Q: The target is galactose mutarotase from Butyrivibrio: MLYNISNEELTVSIESFGAEIRSVKDKSGHEYMWQADPAYWKRTSPVLFPLVGNYKDKESVYDGKTYEMSQHGFARDMEFSLVDSSSDRIVFRLEDNDDTLKKYPFRFMLEIEYILSVRSVEVIWRISGKDQEVIYFSIGAHPAFNCKLQDSYLTFSKEKGASASAPSKEKLTSYVLNSEGLITSKTNEYTLDDGKLHLSDELFAGDALVVEDVQAKSVSLFENDKRIVTVDFDTPLFGLWSPAGKGAPFMCIEPWYGRADGDDFDKKLENRKYGNTLKKDEVFEESYTMTF
The starting design is an 89-residue minibinder: DDDDDDDDDSQDEIMAKLRALRRKLVGEVRAGAISKKRYERRMFRFAMKKIYRYQKRNEEDGDDDEDDDEEFQAALMAEAEEKPEEVDR

Predicted starting complex, target first:
């Protein structure tokens, strides 16, 4: 079911299936979000849970048992229940069921909260385990923003709320994904042009750029020197992506609490790099913000 | 906060309001009423709202002193990003 929240600056549409933002429009009716044309990519802003990226061999081992899960986990393909809403705020919830337990042997509650403030959309992830001693998970975002890649660039800041005066970053380092979507030990280094990473279809020929080590907490997308969106986050890493070879009219800026498995990983769930652990009675609460 | 009052505030008034909010929220964190993460989100949301309204007003007034505005916005964000354990009252 499609829900709308709004304030005086923005109207946001969210689909309860996957708790996925489908549209962000300003007063002029300008659409900021990619509209999921299947010719390019059939999603807009999927929530990635309990997996970000891929398991090695599509499987993970926990307590001596093997569990299969496809890229980015199951939450984006499940119906969330509506928990609470107002004109400018909405909360969705997903809980474990018999089907999730076949793939992921933990009971959980996941809430996604969307809050509007002027031209910002704040996205809050809340995760808890039920009566279990420990759970392991990853969570991430995958928002796609309309742009012409060849006319666009990104800027980066280690401080949130980057303005036009943000300090100039000189270099960006990304890890290379292999053909199975796993992290390799190979890196690419990009020399920024006065703090800018110029976009092109060719930039993504090797799949997503995986940017680790807290190289930025704020990423801004510009088209023809006009800011489209700024994404602010506290995640330890993020992904940058557009589908290769398609001339796709969008760009994803992806804050992650988690990562695809390494190509040399032992497949043990508790050992996943950037994986998150919650003990009994703990709650994971983190957020990111999109400012249009 | 009252959005109408925000449109007319000077830089000093905006900074004072941020500091007042910070004092209130630090008290709530110390009392266990909100988490550190909720404190950080509320401080960030406040700063981003004030920056937007300040920029909007300057565009409408034709103000072209971009260096002063950038310094103010950076200072506001720096104040908003102070951790609750680093604030002494």
């Amino acid at each position: 079911m499609l829900y709308n929240i709004s304030n005086e600056e923005l109207t946001v549409s969210i689909e309860s299936f996957g708790a996925e933002i489908r549209s962000v429009k300003d007063k002029s009716g300008h659409e900021y979000m990619w509209q999921a044309d299947p010719a390019y990519w059939k999603r807009t802003s999927p929530v990635l849970f309990p997996l970000v990226g891929n398991y090695k061999d599509k499987e993970s081992v926990y307590d001596g048992k093997t569990y299969e899960m496809s890229q980015h986990g199951f939450a984006r393909d499940m119906e969330f229940s509506l928990v609470d809403s107002s004109s400018d705020r909405i909360v969705f919830r997903l809980e474990d069921n018999d089907d999730t337990l076949k793939k992921y042997p933990f009971r959980f509650m996941l809430e996604i909260e969307y809050i509007l403030s002027v031209r910002s959309v704040e996205v809050i992830w809340r995760i808890s385990g039920k009566d279990q001693e420990v759970i392991y998970f990853s969570i991430g975002a995958h928002p796609a923003f309309n742009c012409k890649l060849q006319d666009s660039y990104l800027t980066f800041s280690k401080e949130k709320g980057a303005s036009a005066s943000a300090p100039s970053k000189e270099k960006l380092t990304s890890y290379v994904l292999n053909s199975e979507g796993l992290i390799t030990s190979k890196t690419n280094e990009y020399t920024l042009d006065d703090g800018k990473l110029h976009l092109s279809d060719e930039l993504f020929a090797g799949d997503a750029l995986v940017v680790e080590d807290v190289q930025a907490k704020s990423v801004s997308l510009f088209e023809n020197d006009k800011r489209i969106v700024t994404v602010d986050f506290d995640t330890p890493l993020f992904g940058l992506w557009s589908p290769a070879g398609k001339g796709a009219p969008f760009m994803c800026i992806e804050p992650w609490y988690g990562r695809a498995d390494g190509d040399d990983f032992d497949k043990k769930l508790e050992n996943r790099k950037y994986g998150n652990t919650l003990k009994k009675d703990e709650v994971f609460e983190e957020s990111y913000t999109m400012t249009f | 906060d009252d959005d109408d009052d925000d449109d007319d505030d000077s830089q000093d008034e905006i900074m004072a309001k941020l500091r007042a909010l910070r004092r209130k929220l630090v008290g709530e964190v110390r009392a266990g009423a909100i988490s550190k993460k909720r404190y950080e989100r509320r401080m960030f949301r406040f700063a981003m709202k004030k920056i937007y309204r300040y920029q909007k007003r300057n565009e409408e007034d034709g103000d072209d002193d971009e260096d002063d505005d950038e310094e103010f916005q950076a200072a506001l964000m720096a104040e908003a990003e102070e951790k609750p354990e680093e604030v002494d009252r």
How does it sit?

A: Every structure and outcome here is computed, not measured. The binder's second helix lies across the target's strands. Binder Lys37 forms a salt bridge with target Glu286, Arg41 with Glu122 and Glu285, and Arg45 with Glu122. Binder Phe44 rests against target Lys160, Asp232 and Thr289, while Lys49 and Tyr52 meet target Val118. The third helix reaches a target loop at Ser165.

Q: Would an Asp3Pro variant lose grip on the target?

A: No, its predicted grip stays about the same. Neither residue makes lasting target contact from this binder loop. The starting design remains the baseline, the best design so far.

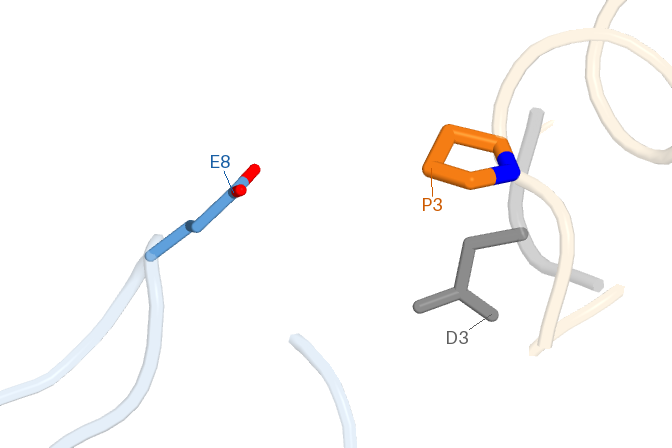
Asp3Pro near target Glu8, with the old side chain gray, the new one orange and target residues blue. Throughout, dashed lines are the polar contacts of just the one model drawn; a bond that most other predictions lack is treated as absent in the text.

Q: Compared with the baseline, does Tyr52Glu improve binding?

A: No, predicted binding declines, so the edit is dropped. On helix 2, tyrosine hydrogen-bonds to target Glu9 and lies against Glu9, Val118 and Arg119. Glutamate loses Glu9, but touches target Thr291 and hydrogen-bonds to Ser120 and the Arg119 backbone. Partly burying a negative charge near Glu9 may cost more than those bonds return.

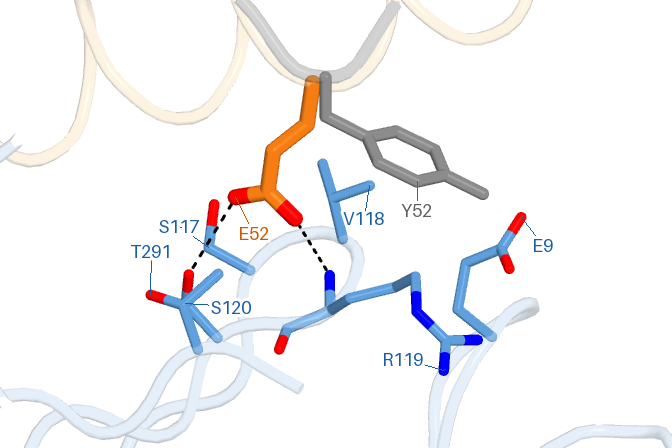
Tyr52Glu with target Glu9, Val118, Arg119, Ser120 and Thr291.

Q: With Lys49Ala and Glu70Arg, is binding tightened or loosened?

A: Seemingly neither in the model, and the baseline stands. Alanine on helix 2 only grazes target Val118, where lysine packs. Arginine on helix 3 gives up target Ser165 and just brushes Ala164. Neither original contact appears essential.

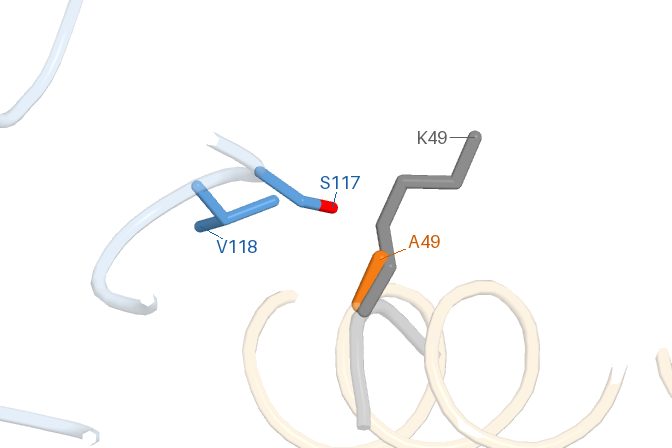
Lys49Ala with target Ser117 and Val118.

Q: Would Arg22Gln with Asp63Asn loosen the grip?

A: No, the computed grip is much the same, and neither is kept. These positions, in helix 1 and a loop, hold no target residue before or after.

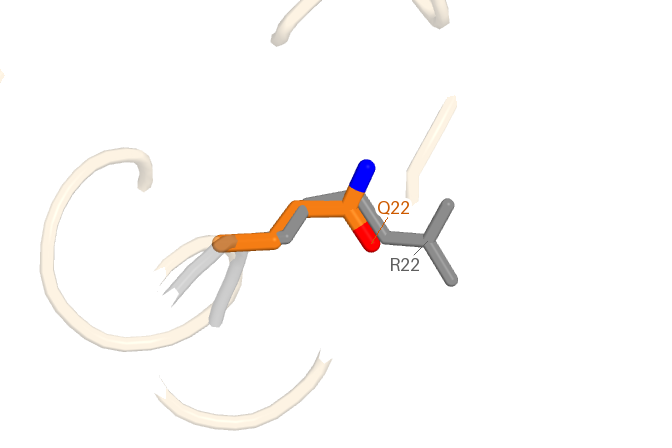
Arg22Gln, with no target residue close enough to draw.

Q: Does Phe44Ala with Arg45Glu improve on the baseline?

A: No, predicted binding declines sharply, and both are discarded. The binder can no longer be placed reliably. Alanine removes the ring lying against target Lys160, Asp232 and Thr289, while glutamate puts a like charge where arginine pairs with target Glu122. Either edit could be responsible.

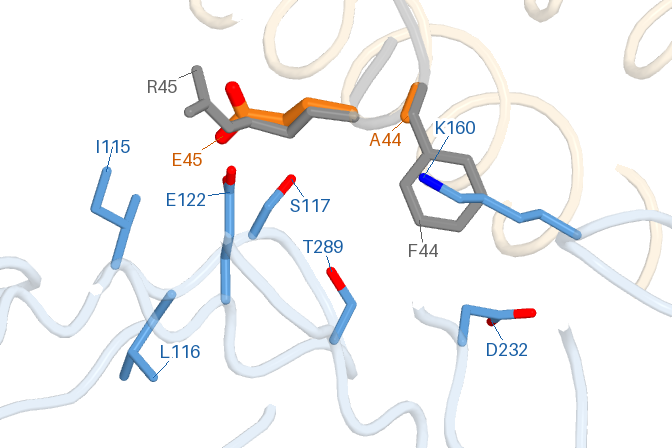
Phe44Ala and Arg45Glu laid onto the earlier pose, with target Glu122, Lys160, Asp232 and Thr289.

Q: Does Gln73Arg tighten or loosen binding?

A: It tightens it, by the look of the prediction, and this becomes the baseline. Glutamine on helix 3 scarcely reaches target Ser163. Arginine lies along Ala162 and Ser163 and hydrogen-bonds to the Gly161 backbone, so its length probably helps secure this loop. Binder Met77 also replaces Met48 against target Gly161.

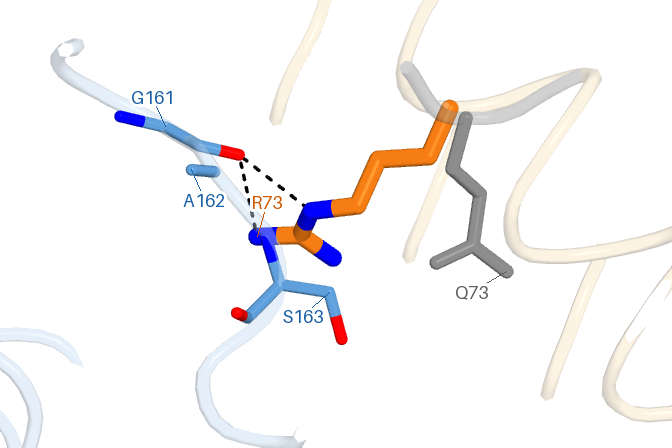
Gln73Arg with target Gly161, Ala162 and Ser163.

Q: Would a variant with Tyr52Gln and Gln55Glu lose grip?

A: No, its grip is expected to tighten, and both helix 2 edits join the baseline. Gln52 gives up target Glu9, keeps Val118, and hydrogen-bonds to Ser120 and the Arg119 backbone. Glutamate makes those bonds too, which suggests that a neutral amide suits the site better. Position 55 has no lasting contact either way, but the edits come together, so neither earns sole credit.

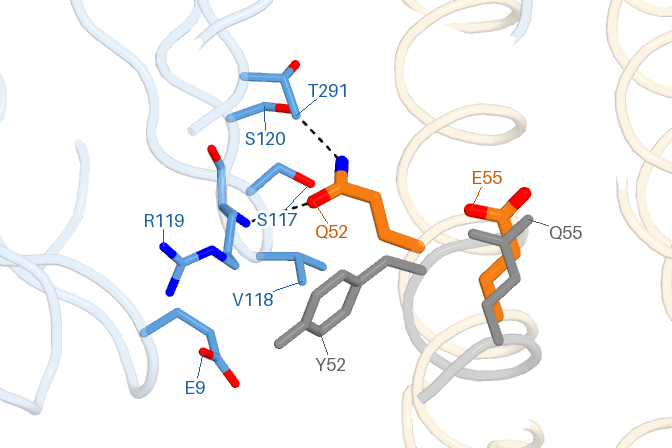
Tyr52Gln and Gln55Glu with target Glu9, Val118, Arg119 and Ser120.

Q: Is binding improved by Asp61Asn with Glu70Asp?

A: No, modelled binding is on a par, so neither is kept. Position 61 stays off the interface. At binder position 70, the shorter acid hydrogen-bonds to target Ser163 instead of Ser165, apparently an even trade.

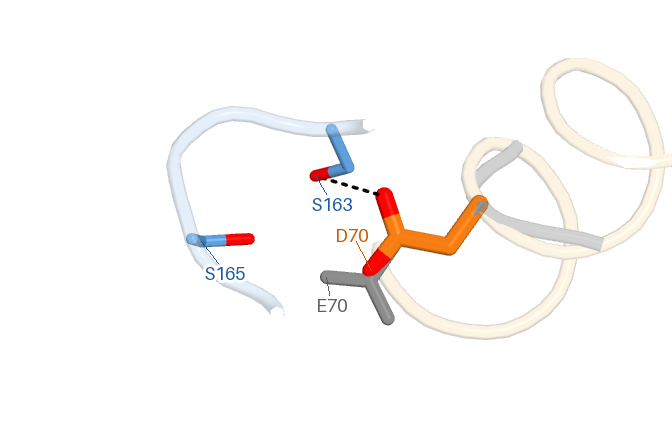
Glu70Asp with target Ser163 and Ser165.

Q: With Arg73Gln, is binding tightened or loosened?

A: Loosened, according to the prediction, so Arg73 stays. Glutamine loses the bond to target Gly161 and the packing along Ala162 and Ser163. This reversal supports arginine's contribution in the current baseline too.

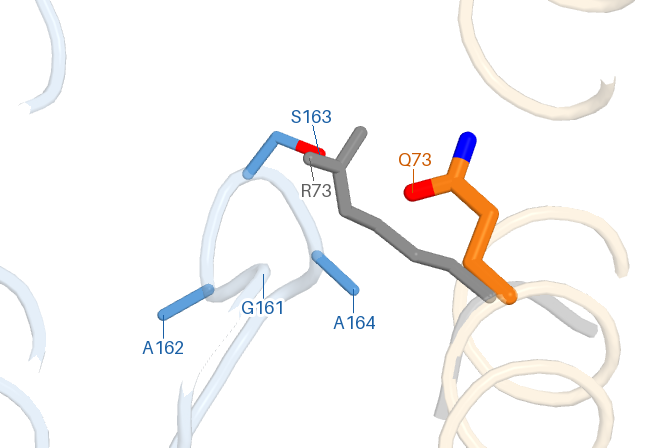
Arg73Gln with target Gly161, Ala162, Ser163 and Ala164.

Q: Would Ser35Thr with Asp88Gly cost any grip?

A: No, the predicted grip holds about level, and the baseline is unchanged. Both are binder loop positions that engage the target in neither form.

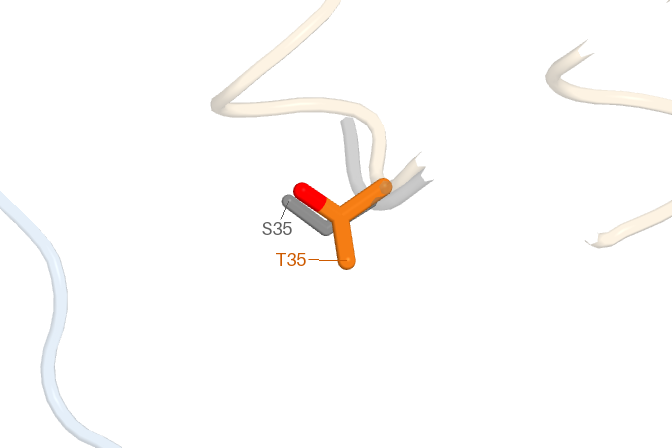
Ser35Thr, with no target residue near enough to show.

Q: Does Ser10Thr with Met77Ile bind better than the baseline?

A: No, computed binding is comparable, and neither carries forward. Loop position 10 has no stable target partner. On helix 3, isoleucine rests on target Gly161 as methionine does, so either hydrophobic side chain seems adequate.

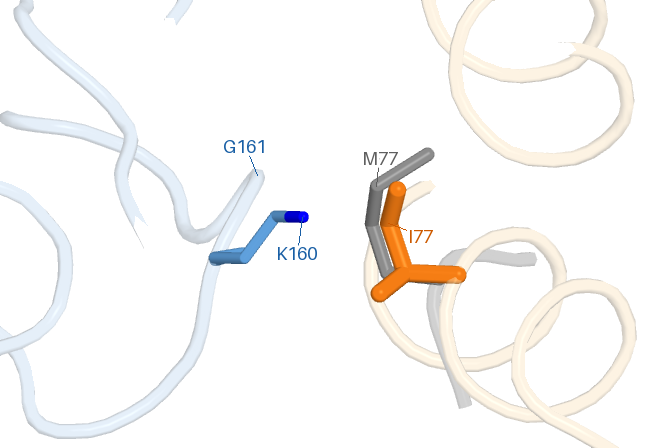
Met77Ile with target Lys160 and Gly161.

Q: Is binding tighter or looser with Glu81Gly?

A: Seemingly neither, as modelled, so Glu81 stays. Glycine removes a helix 3 negative charge close to target Glu159. That repulsion may be weak, or glycine's tendency to destabilize helices may offset the relief.

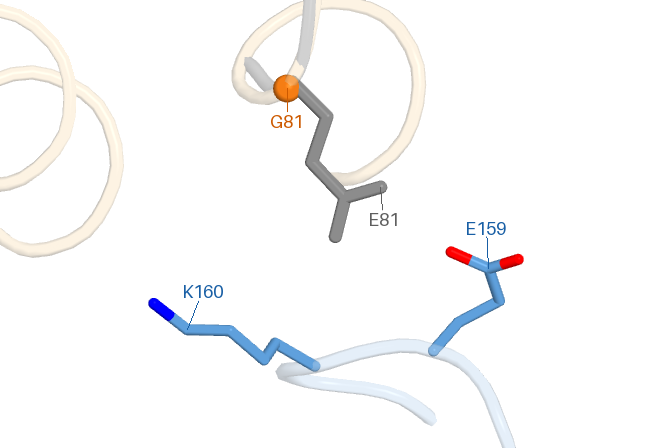
Glu81Gly with target Glu159 and Lys160.

Q: Would a Phe44Lys variant lose grip?

A: Yes, its predicted grip loosens greatly, with no dependable placement, so Phe44 stays. In the baseline, the ring covers target Lys160, Gly161, Asp232 and Thr289. Lysine might pair with Asp232, but it lacks that broad nonpolar face and brings positive charge near Lys160. This lone edit points to Phe44 as an anchor.

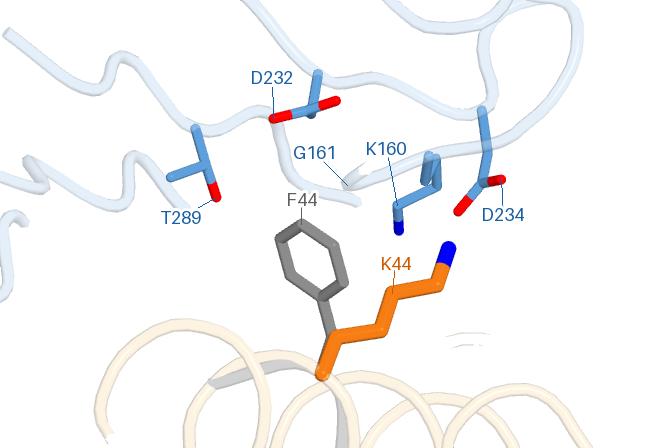
Phe44Lys laid onto the earlier pose, with target Lys160, Gly161, Asp232 and Thr289.

Q: Against the baseline, does Arg38Gln improve binding?

A: No, predicted binding is on a par, and Arg38 remains. This helix 2 arginine forms a salt bridge with target Glu285 but sits near the positive Arg126. Glutamine hydrogen-bonds to Glu285, perhaps shedding attraction and repulsion in similar measure.

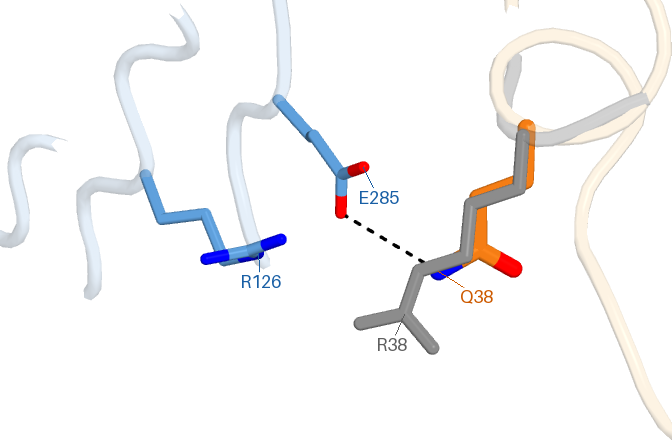
Arg38Gln with target Arg126 and Glu285.

Q: With Arg38Asn and Met77Tyr, is binding tightened or loosened?

A: Loosened, going by the model, and both are dropped. The short asparagine hardly reaches target Glu285. Tyrosine still touches target Gly161, but binder Arg73 loses its hold on Gly161 and Ala162 and bonds to Ser165 instead. The bulky ring may displace it, though the two edits' effects cannot be separated.

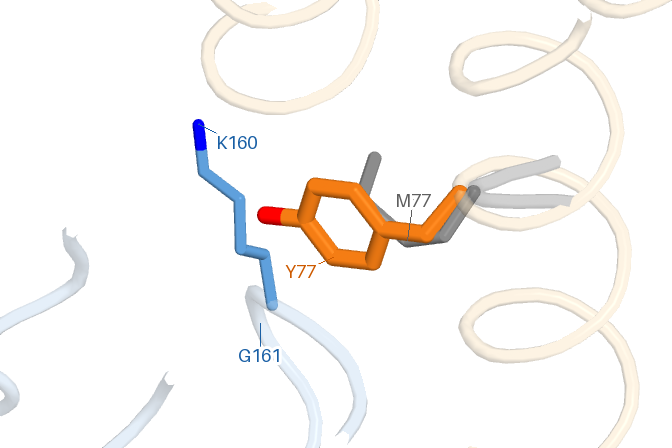
Met77Tyr with target Lys160 and Gly161.

Q: Would Arg45Met with Met77Arg weaken the grip?

A: Yes, the expected grip loosens, and the baseline stands. Methionine touches target Glu122 and Thr289 but cannot form arginine's salt bridge to Glu122. Binder Arg77 keeps contact with target Gly161 and adds Ala162. The missing charge pair is a plausible cause, but no variant isolates it.

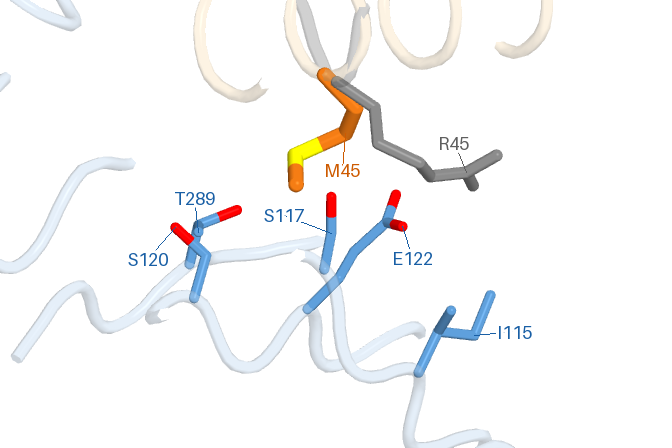
Arg45Met with target Ile115, Ser117, Glu122 and Thr289.

Q: Does Arg41Lys with Gln52Met improve binding?

A: No, predicted binding falls steeply, leaving no trustworthy pose, and neither is kept. Binder Arg41 bridges target Glu122 and Glu285 while lying against Ile124 and Ser287. Lysine keeps the charge but may not span both acids as arginine's broad tip does. Methionine cannot reproduce Gln52's side-chain hydrogen bonds. Either loss, or both, could matter.

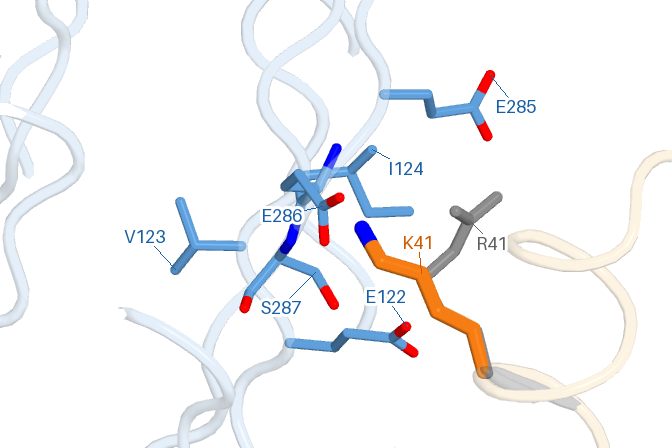
Arg41Lys laid onto the earlier pose, with target Glu122, Ile124, Glu285 and Ser287.

Q: Which design is best overall?

A: The one carrying Tyr52Gln, Gln55Glu and Gln73Arg: DDDDDDDDDSQDEIMAKLRALRRKLVGEVRAGAISKKRYERRMFRFAMKKIQRYEKRNEEDGDDDEDDDEEFRAALMAEAEEKPEEVDR
It is predicted to bind far better than the start, with a confidently modelled interface.

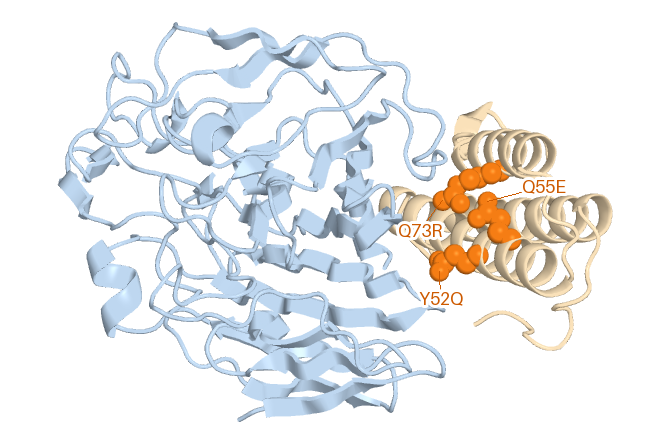
The final complex, with the target pale blue, the binder pale orange and the side chains changed from the start as orange spheres.

Q: What does this target want from a binder?

A: The predictions favor one helix across the target's strands and another against its Gly161 loop. The clearest preferences are binder Phe44, a broad nonpolar ring over target Lys160, Asp232 and Thr289, and binder Arg73, a long hydrogen-bond donor reaching the loop backbone. Paired edits also suggest arginines at binder positions 41 and 45, facing the acidic patch around target Glu122, and a neutral glutamine at 52 beside target Arg119 and Ser120. Binder position 38 accepts arginine or glutamine, 77 accepts methionine or isoleucine, and 49, 70 and 81 appear tolerant.

The predictions disfavor lysine at 44, glutamate at 52 and glutamine at 73. Less certainly, they argue against shortening Arg41, removing the positive charge at 45, or placing methionine at 52, asparagine at 38, or tyrosine or arginine at 77.